# Redesigning a nanobody against a PAS domain-containing protein

The target is a PAS domain-containing protein from Exiguobacterium sp.

Target sequence: MLISFRLFRQQQPDTIALCKDIFYVFEVQPEYRFRYISPSLDDHMGKGVAAASYMDPDECFARIHPEDIEVLMSKISGDCDYDQPFRQRWRTNDGTYVWFEEYTTPICENGQIVAIQGVIRNIDEQLKSQQALLDQYRSMP

Starting nanobody, numbered sequentially along the chain: QVQLQESGGGLVQPGGSLRLSCAASGSITGYARLGWYRQPPGKQREWVATIYKDGYLVYADSVKGRFAISRDNAKNTVYLQMNDLKPEDTAVYYCNAWNIESDSWGQGTQVTVSS

Co-folded model of the target and the binder:
């Protein structure tokens, strides 16, 4: 799976660079590290966040809202349903929280999770639009 | 992984103040987040306040403007100043130190707000 993501980049190199969604591969064995994070992370979070996260994963994980950190830990432990999307709030460099939605795939060796990979979408504007429509509907006579 | 011990809890009247302390057995500077949680009677543990490694502070809506988290790295101690206390603040308060490799919790200190 790690190989197929890199092969996808090689066959269509500009596709990942143009995609708004964030692709990542995060290794959990033998150590916690990002093998890959899309440069588009910075478009959502602010300049320098991806580079800092390569140096120290806690540079991005500490941005997860304290109430949502259990979602991250469940993806790493496997105590979750990977067929369902995960939603977490992430703090951007300007101090605001935005909603991300993610589909995660575990990568296993000998029955143990050695990495997780995923596609993250910023759904903050979608959620704001849905809430505005709901508010308009509920206010109708 | 550090060991954490809370202190400073007790019985206080509504409108009163308390300062909680969380002493760590070692350096707290290596944690991405330091925080306070509480468990009200018969309810699930809930988040109260967080201080990030870079100094950014974030509070639950129910305590904004009344509570202040701080830390003293030289003393390896995290504080929670609680002002204008209300009966709904009654809970066991827990200290937490977190990074991706470590999730450390204290034993808790009881805060009771009652007339």
């Amino acid at each position: 799976m790690l190989i197929s993501f890199r092969l996808f980049r090689q066959q269509q190199p500009d596709t990942i660079a143009l995609c708004k969604d964030i692709f990542y591969v995060f290794e959990v064995q033998p150590e916690y590290r990002f093998r890959y994070i899309s440069p588009s992370l910075d478009d959502h979070m602010g300049k320098g966040v991806a580079a800092a996260s390569y140096m120290d994963p806690d540079e991005c994980f500490a941005r997860i809202h304290p109430e949502d950190i259990e979602v991250l830990m469940s993806k790493i432990s496997g105590d979750c349903d990977y067929d369902q999307p995960f939603r977490q709030r992430w703090r951007t460099n300007d101090g605001t929280y935005v909603w991300f939605e993610e589909y995660t795939t575990p990568i296993c060796e000998n029955g143990q999770i050695v990495a997780i990979q995923g596609v993250i979408r910023n759904i903050d504007e979608q959620l704001k639009s849905q809430q505005a429509l709901l508010d308009q509907y509920r206010s109708m006579p | 992984q550090v060991q954490l011990q809370e202190s400073g809890g007790g019985l206080v009247q509504p409108g009163g103040s308390l300062r909680l302390s969380c002493a760590a057995s070692g350096s707290i500077t290596g944690y991405a987040r330091l925080g306070w949680y509480r468990q009200p009677p018969g309810k699930q543990r809930e988040w109260v306040a967080t201080i990030y490694k870079d100094g950014y502070l974030v509070y639950a809506d129910s305590v904004k403007g009344r509570f202040a988290i701080s830390r003293d790295n030289a003393k390896n101690t995290v504080y929670l100043q609680m002002n204008d206390l209300k009966p709904e603040d009654t809970a066991v308060y827990y200290c937490n130190a977190w990074n991706i490799e470590s999730d450390s919790w204290g034993q808790g200190t009881q805060v009771t707000v009652s007339s």

All structures and outcomes here are computed, with each effect judged by comparing predicted interfaces and none measured.

1. The first candidate combines Tyr52Phe and Val58Ser in CDR2 with Ile100Phe and Glu101Asp in CDR3, and scores far below the starting design, which remains the incumbent. Phe52 lacks the hydroxyl that bonded to target Tyr97, and Ser58 gives up contact with target Pro66. Phe100 reaches further, to target Phe26, Leu72 and Ile76, while Asp101 stays against target Tyr32. No single change can be blamed.

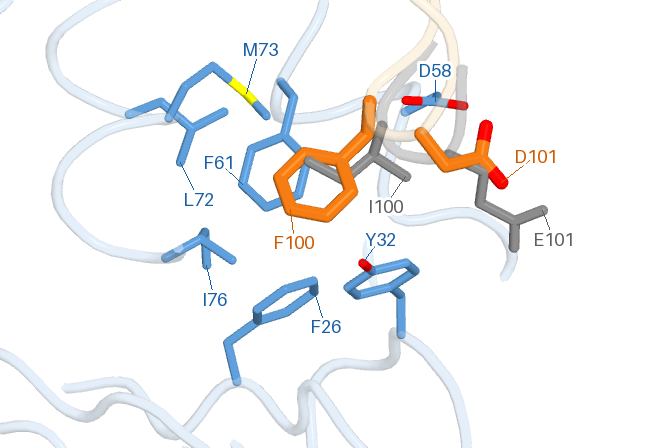
Ile100Phe and Glu101Asp near target Tyr32, Phe61 and Met73, with old side chains gray, new ones orange and target residues blue. Here and below, any dashes link polar atoms that lie close in one sampled model; only those that persist from model to model count as bonds in the text.

2. Arg33Leu in CDR1, Thr50Arg and Tyr52Arg in CDR2, and Trp98Phe in CDR3 are strongly disfavored by the calculation. No reliable binding pose emerges. In the incumbent, Arg33 hydrogen-bonds to the target's Ile64 backbone, Thr50 rests on target Pro66, and Trp98 covers target Phe61, Ile69 and Leu72. A long, charged arginine may fit poorly in the threonine's place.

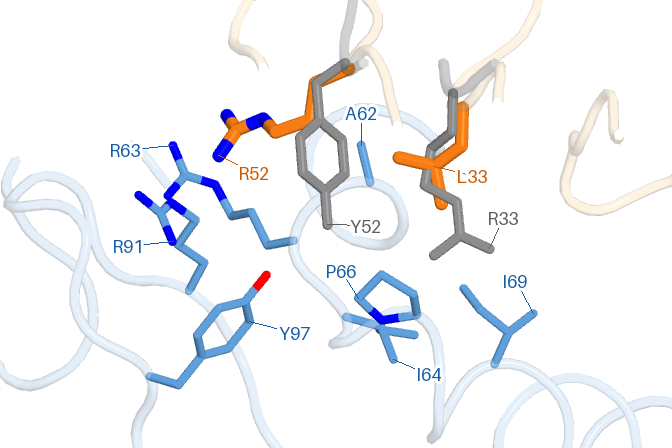
Tyr52Arg and Arg33Leu, with target Ala62, Ile64, Pro66 and Tyr97.

3. Arg33Lys, Tyr52Phe, Asp54Thr in CDR2 and Asn99Glu in CDR3 together bring a large predicted loss. Again the nanobody cannot be placed with confidence. Asp54 originally grazes target Arg91, and Asn99 grazes target Asp58. Removing a negative charge near the arginine and adding one near the aspartate could both be unfavorable.

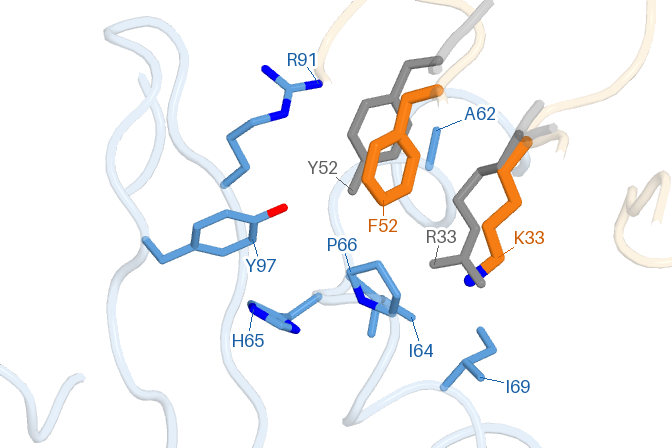
Tyr52Phe and Arg33Lys, with target Ile64, Pro66, Ile69 and Tyr97.

4. A candidate with Asp54Met and Tyr56Phe in CDR2, plus Trp98Phe and Ile100Leu, is far inferior by the score. Its pose is too uncertain to read. The changes remove the Tyr56 hydroxyl that bonds to the target's Gly95 backbone and reshape both CDR3 side chains touching target Phe61. The smaller ring at 98 may cover that greasy surface less well.

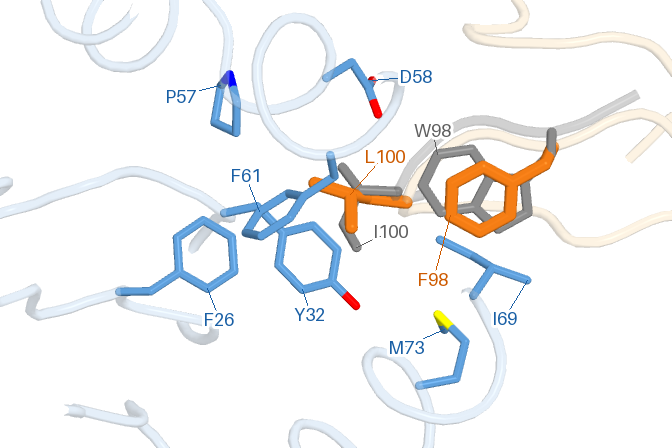
Ile100Leu and Trp98Phe, with target Tyr32, Phe61, Ile69 and Met73.

5. Thr50Pro alone is expected to reduce affinity sharply. Proline still touches target Pro66, but other contacts shift. Binder Arg33 leaves target Ile69 and binder Tyr52 loses its bond to target Tyr97, while binder Lys53 gains a salt bridge to target Asp56. Proline restricts the backbone and has no amide hydrogen, so it may distort the base of CDR2.

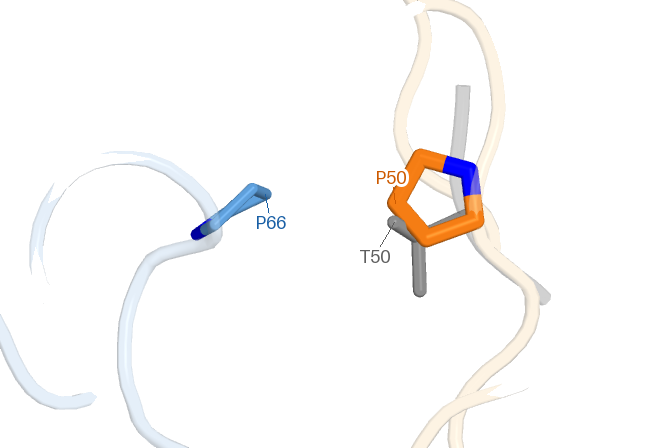
Thr50Pro beside target Pro66.

6. Val58Ile scores about level with the incumbent and is not kept. The longer side chain retains target Pro66 and also reaches target Tyr97. There seems to be room for another methylene here, but little reward for it.

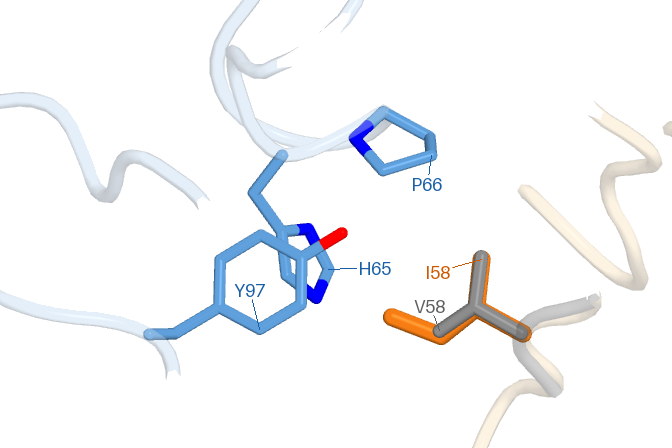
Val58Ile, with target His65, Pro66 and Tyr97.

7. The calculation heavily disfavors Tyr52Thr, Asp54Arg, Tyr56Trp and Ile100Thr as a set. Thr52 only brushes target Ala62, Arg54 pairs with target Glu59, and Trp56 trades target Gly95 for Arg63. Thr100 adds a hydrogen bond to target Asp58 but loses Met73. A polar group may be a poor exchange in this largely hydrophobic spot, though its effect is not isolated.

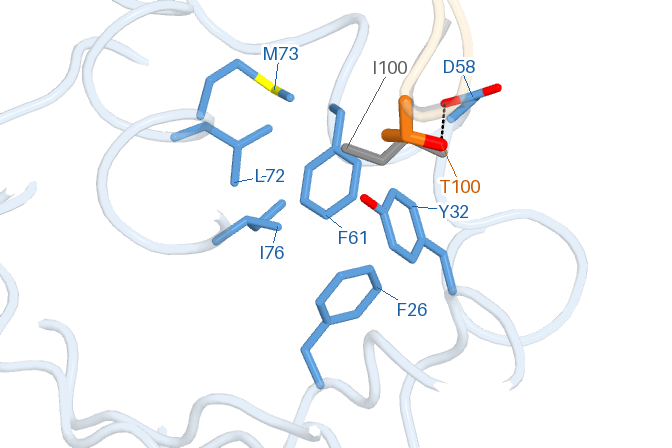
Ile100Thr, with target Tyr32, Asp58, Phe61 and Met73.

8. Lys53Arg, in CDR2, gives a predicted gain and becomes the incumbent. The lysine had no stable contact, whereas arginine forms salt bridges with target Asp56 and Glu59. Its broad guanidinium group can engage neighboring carboxylates together, which plausibly helps in this setting.

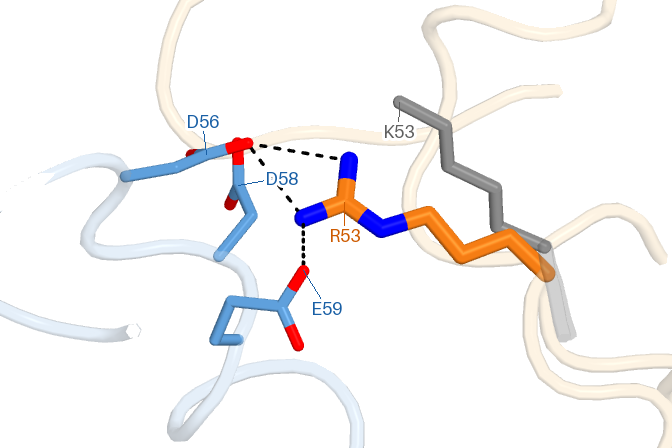
Lys53Arg, with target Asp56, Asp58 and Glu59.

9. With Arg53 in place, Arg33Phe, Thr50Tyr, Trp98Ile and Ile100Tyr score far below the incumbent. The prediction settles on no dependable pose. Aromatic rings at 33 and 50 might crowd target Pro66, which both original residues touch, and isoleucine offers much less surface than Trp98 for target Phe61, Ile69 and Leu72.

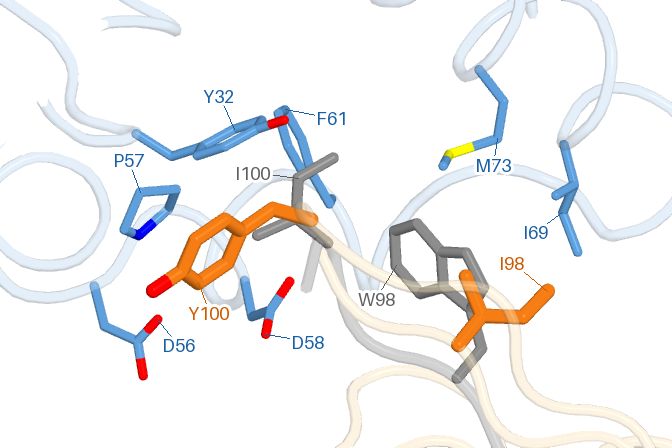
Ile100Tyr and Trp98Ile, with target Tyr32, Asp58, Phe61 and Ile69.

10. Tyr52Ser, Tyr56Asn, Val58Ala and Glu101Trp leave the score essentially unchanged, so the incumbent stays. Ser52 gives up the hydrogen bonds that tyrosine makes in the incumbent, to target Tyr97 and the Ile64 backbone, and Ala58 leaves target Pro66. Meanwhile, Asn56 bonds to target Arg91, Trp101 adds target Pro57, and binder Arg33 bonds to the target backbone at Phe61, Ala62 and Ile64. Gains may offset losses, but Tyr52 looks replaceable.

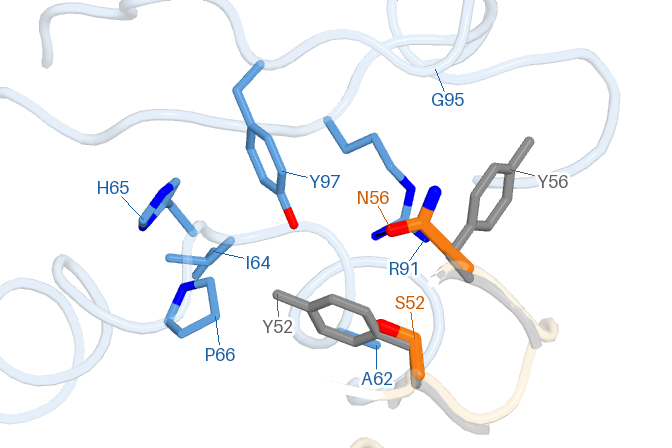
Tyr52Ser and Tyr56Asn, with target Ala62, Ile64, Arg91 and Tyr97.

11. Ala32Leu in CDR1, together with Thr50Ser, Tyr52Gln and Asp54Leu, produces a steep predicted loss. No trustworthy pose is found. In the incumbent, Ala32 sits against target Asp58 and Ala62, where leucine may be too bulky. Leu54 also cannot make the salt bridge that Asp54 now forms with target Arg91.

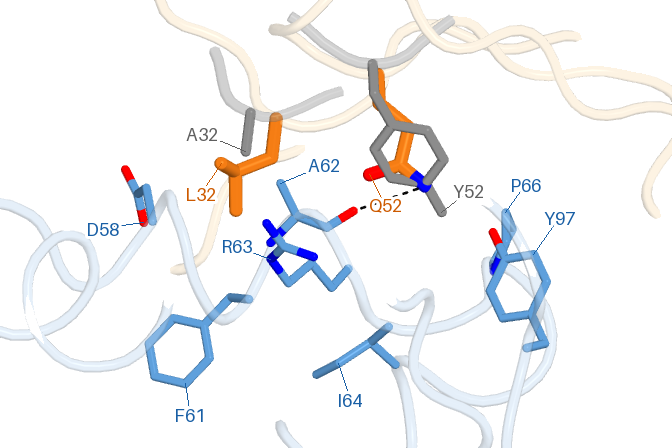
Tyr52Gln and Ala32Leu, with target Asp58, Ala62, Ile64 and Tyr97.

12. Arg33Gln, Tyr52Ala, Tyr56Phe and Ile100Val are favored by the calculation, and all are carried forward. Gln33 exchanges arginine's contacts with target Pro66 and Ile69 for hydrogen bonds to the target backbone at Phe61, Ala62 and Ile64. These bonds also appeared with Ser52, so a small residue at 52 may help open the way. Phe56 extends from target Arg91 to Gly95 and Tyr97. Val100 swaps target Met73 for Phe26, while binder Trp98 picks up target Ile64 and Met73. The credit belongs to the combination.

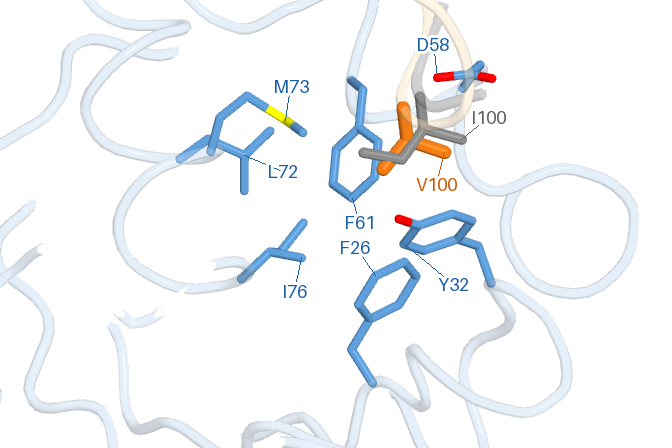
Ile100Val, with target Phe26, Tyr32, Asp58, Phe61 and Met73.

13. Reverting with Val100Ile makes no clear difference to the score, and valine stays. Isoleucine adds target Met73 and Ile76 and keeps the backbone hydrogen bond to target Asp58, while binder Phe56 loses target Tyr97. Either branched side chain serves, suggesting that the previous gain came mainly from the other changes.

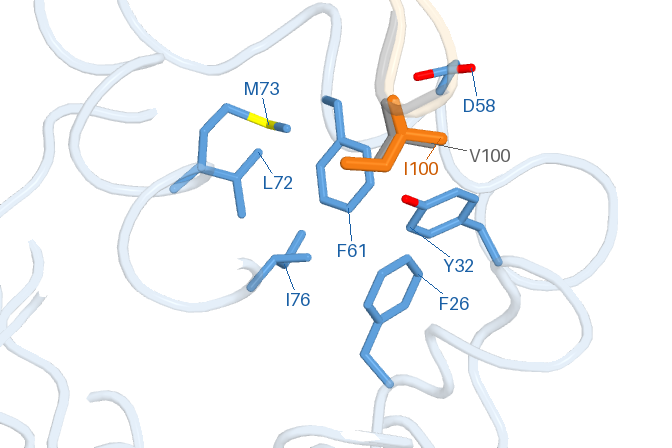
Val100Ile, with target Phe26, Phe61, Met73 and Ile76.

14. Asn99Ser is neutral by the score and is not adopted. Asparagine lies against target Asp58, which the shorter serine only skims, and binder Trp98 loses target Ile64. Neither contact appears decisive.

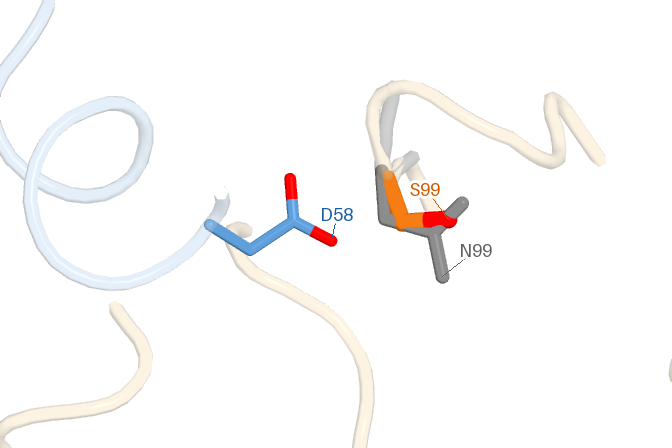
Asn99Ser beside target Asp58.

15. Arg53Met scores on a par with the incumbent, which is retained. Methionine keeps contact with target Asp58 but forfeits the salt bridges to target Asp56 and Glu59. Binder Gln33 also loses its bond to target Ala62, and binder Phe56 and Asn99 lose contacts. The contacts do not explain the tie, but those salt bridges seem dispensable in this background.

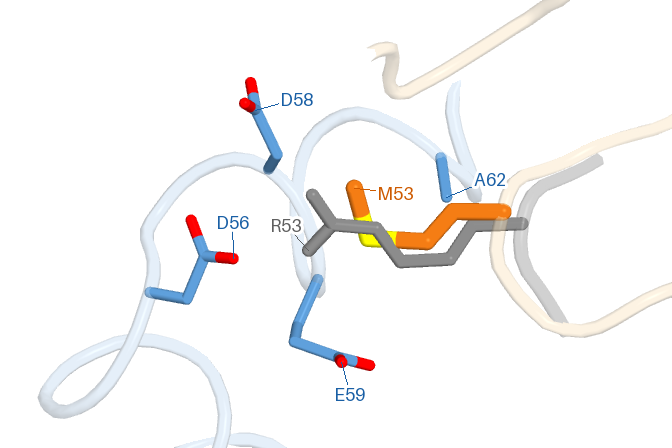
Arg53Met, with target Asp56, Asp58, Glu59 and Ala62.

The best design is candidate 12, carrying Arg33Gln, Tyr52Ala, Lys53Arg, Tyr56Phe and Ile100Val. It scores far above the start, and its interface is predicted with confidence.

Final sequence: QVQLQESGGGLVQPGGSLRLSCAASGSITGYAQLGWYRQPPGKQREWVATIARDGFLVYADSVKGRFAISRDNAKNTVYLQMNDLKPEDTAVYYCNAWNVESDSWGQGTQVTVSS

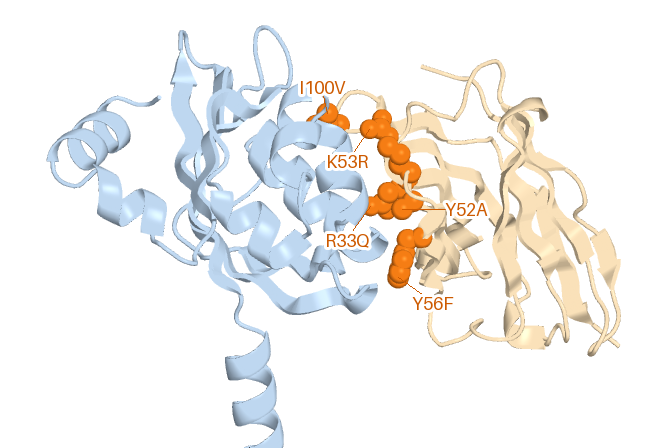
The final complex, with the target pale blue, the binder pale orange and side chains that differ from the start as orange spheres.

The predictions favor a binder that covers the target's hydrophobic patch around Phe61, Ile69, Leu72 and Met73. Binder Trp98 does much of this, beside a valine or isoleucine at 100 whose backbone bonds to target Asp58. Binder Trp47 in the framework, Thr50, and valine or isoleucine at 58 surround target Pro66.

The favored combination also puts a hydrogen-bond donor, Gln33, against the target backbone, with a small residue at binder position 52 and Phe56 against target Arg91 and Tyr97. Binder Asp54 complements target Arg63 and Arg91. At binder position 53, arginine beats lysine, although methionine matches arginine in the final design.

The clearest thing to avoid is proline at binder position 50. Every candidate replacing Ala32, Thr50, Asp54 or Trp98 scores far lower, but apart from that proline these changes came in groups, so keeping those residues is a precaution. Extra contacts alone do not guarantee a predicted gain.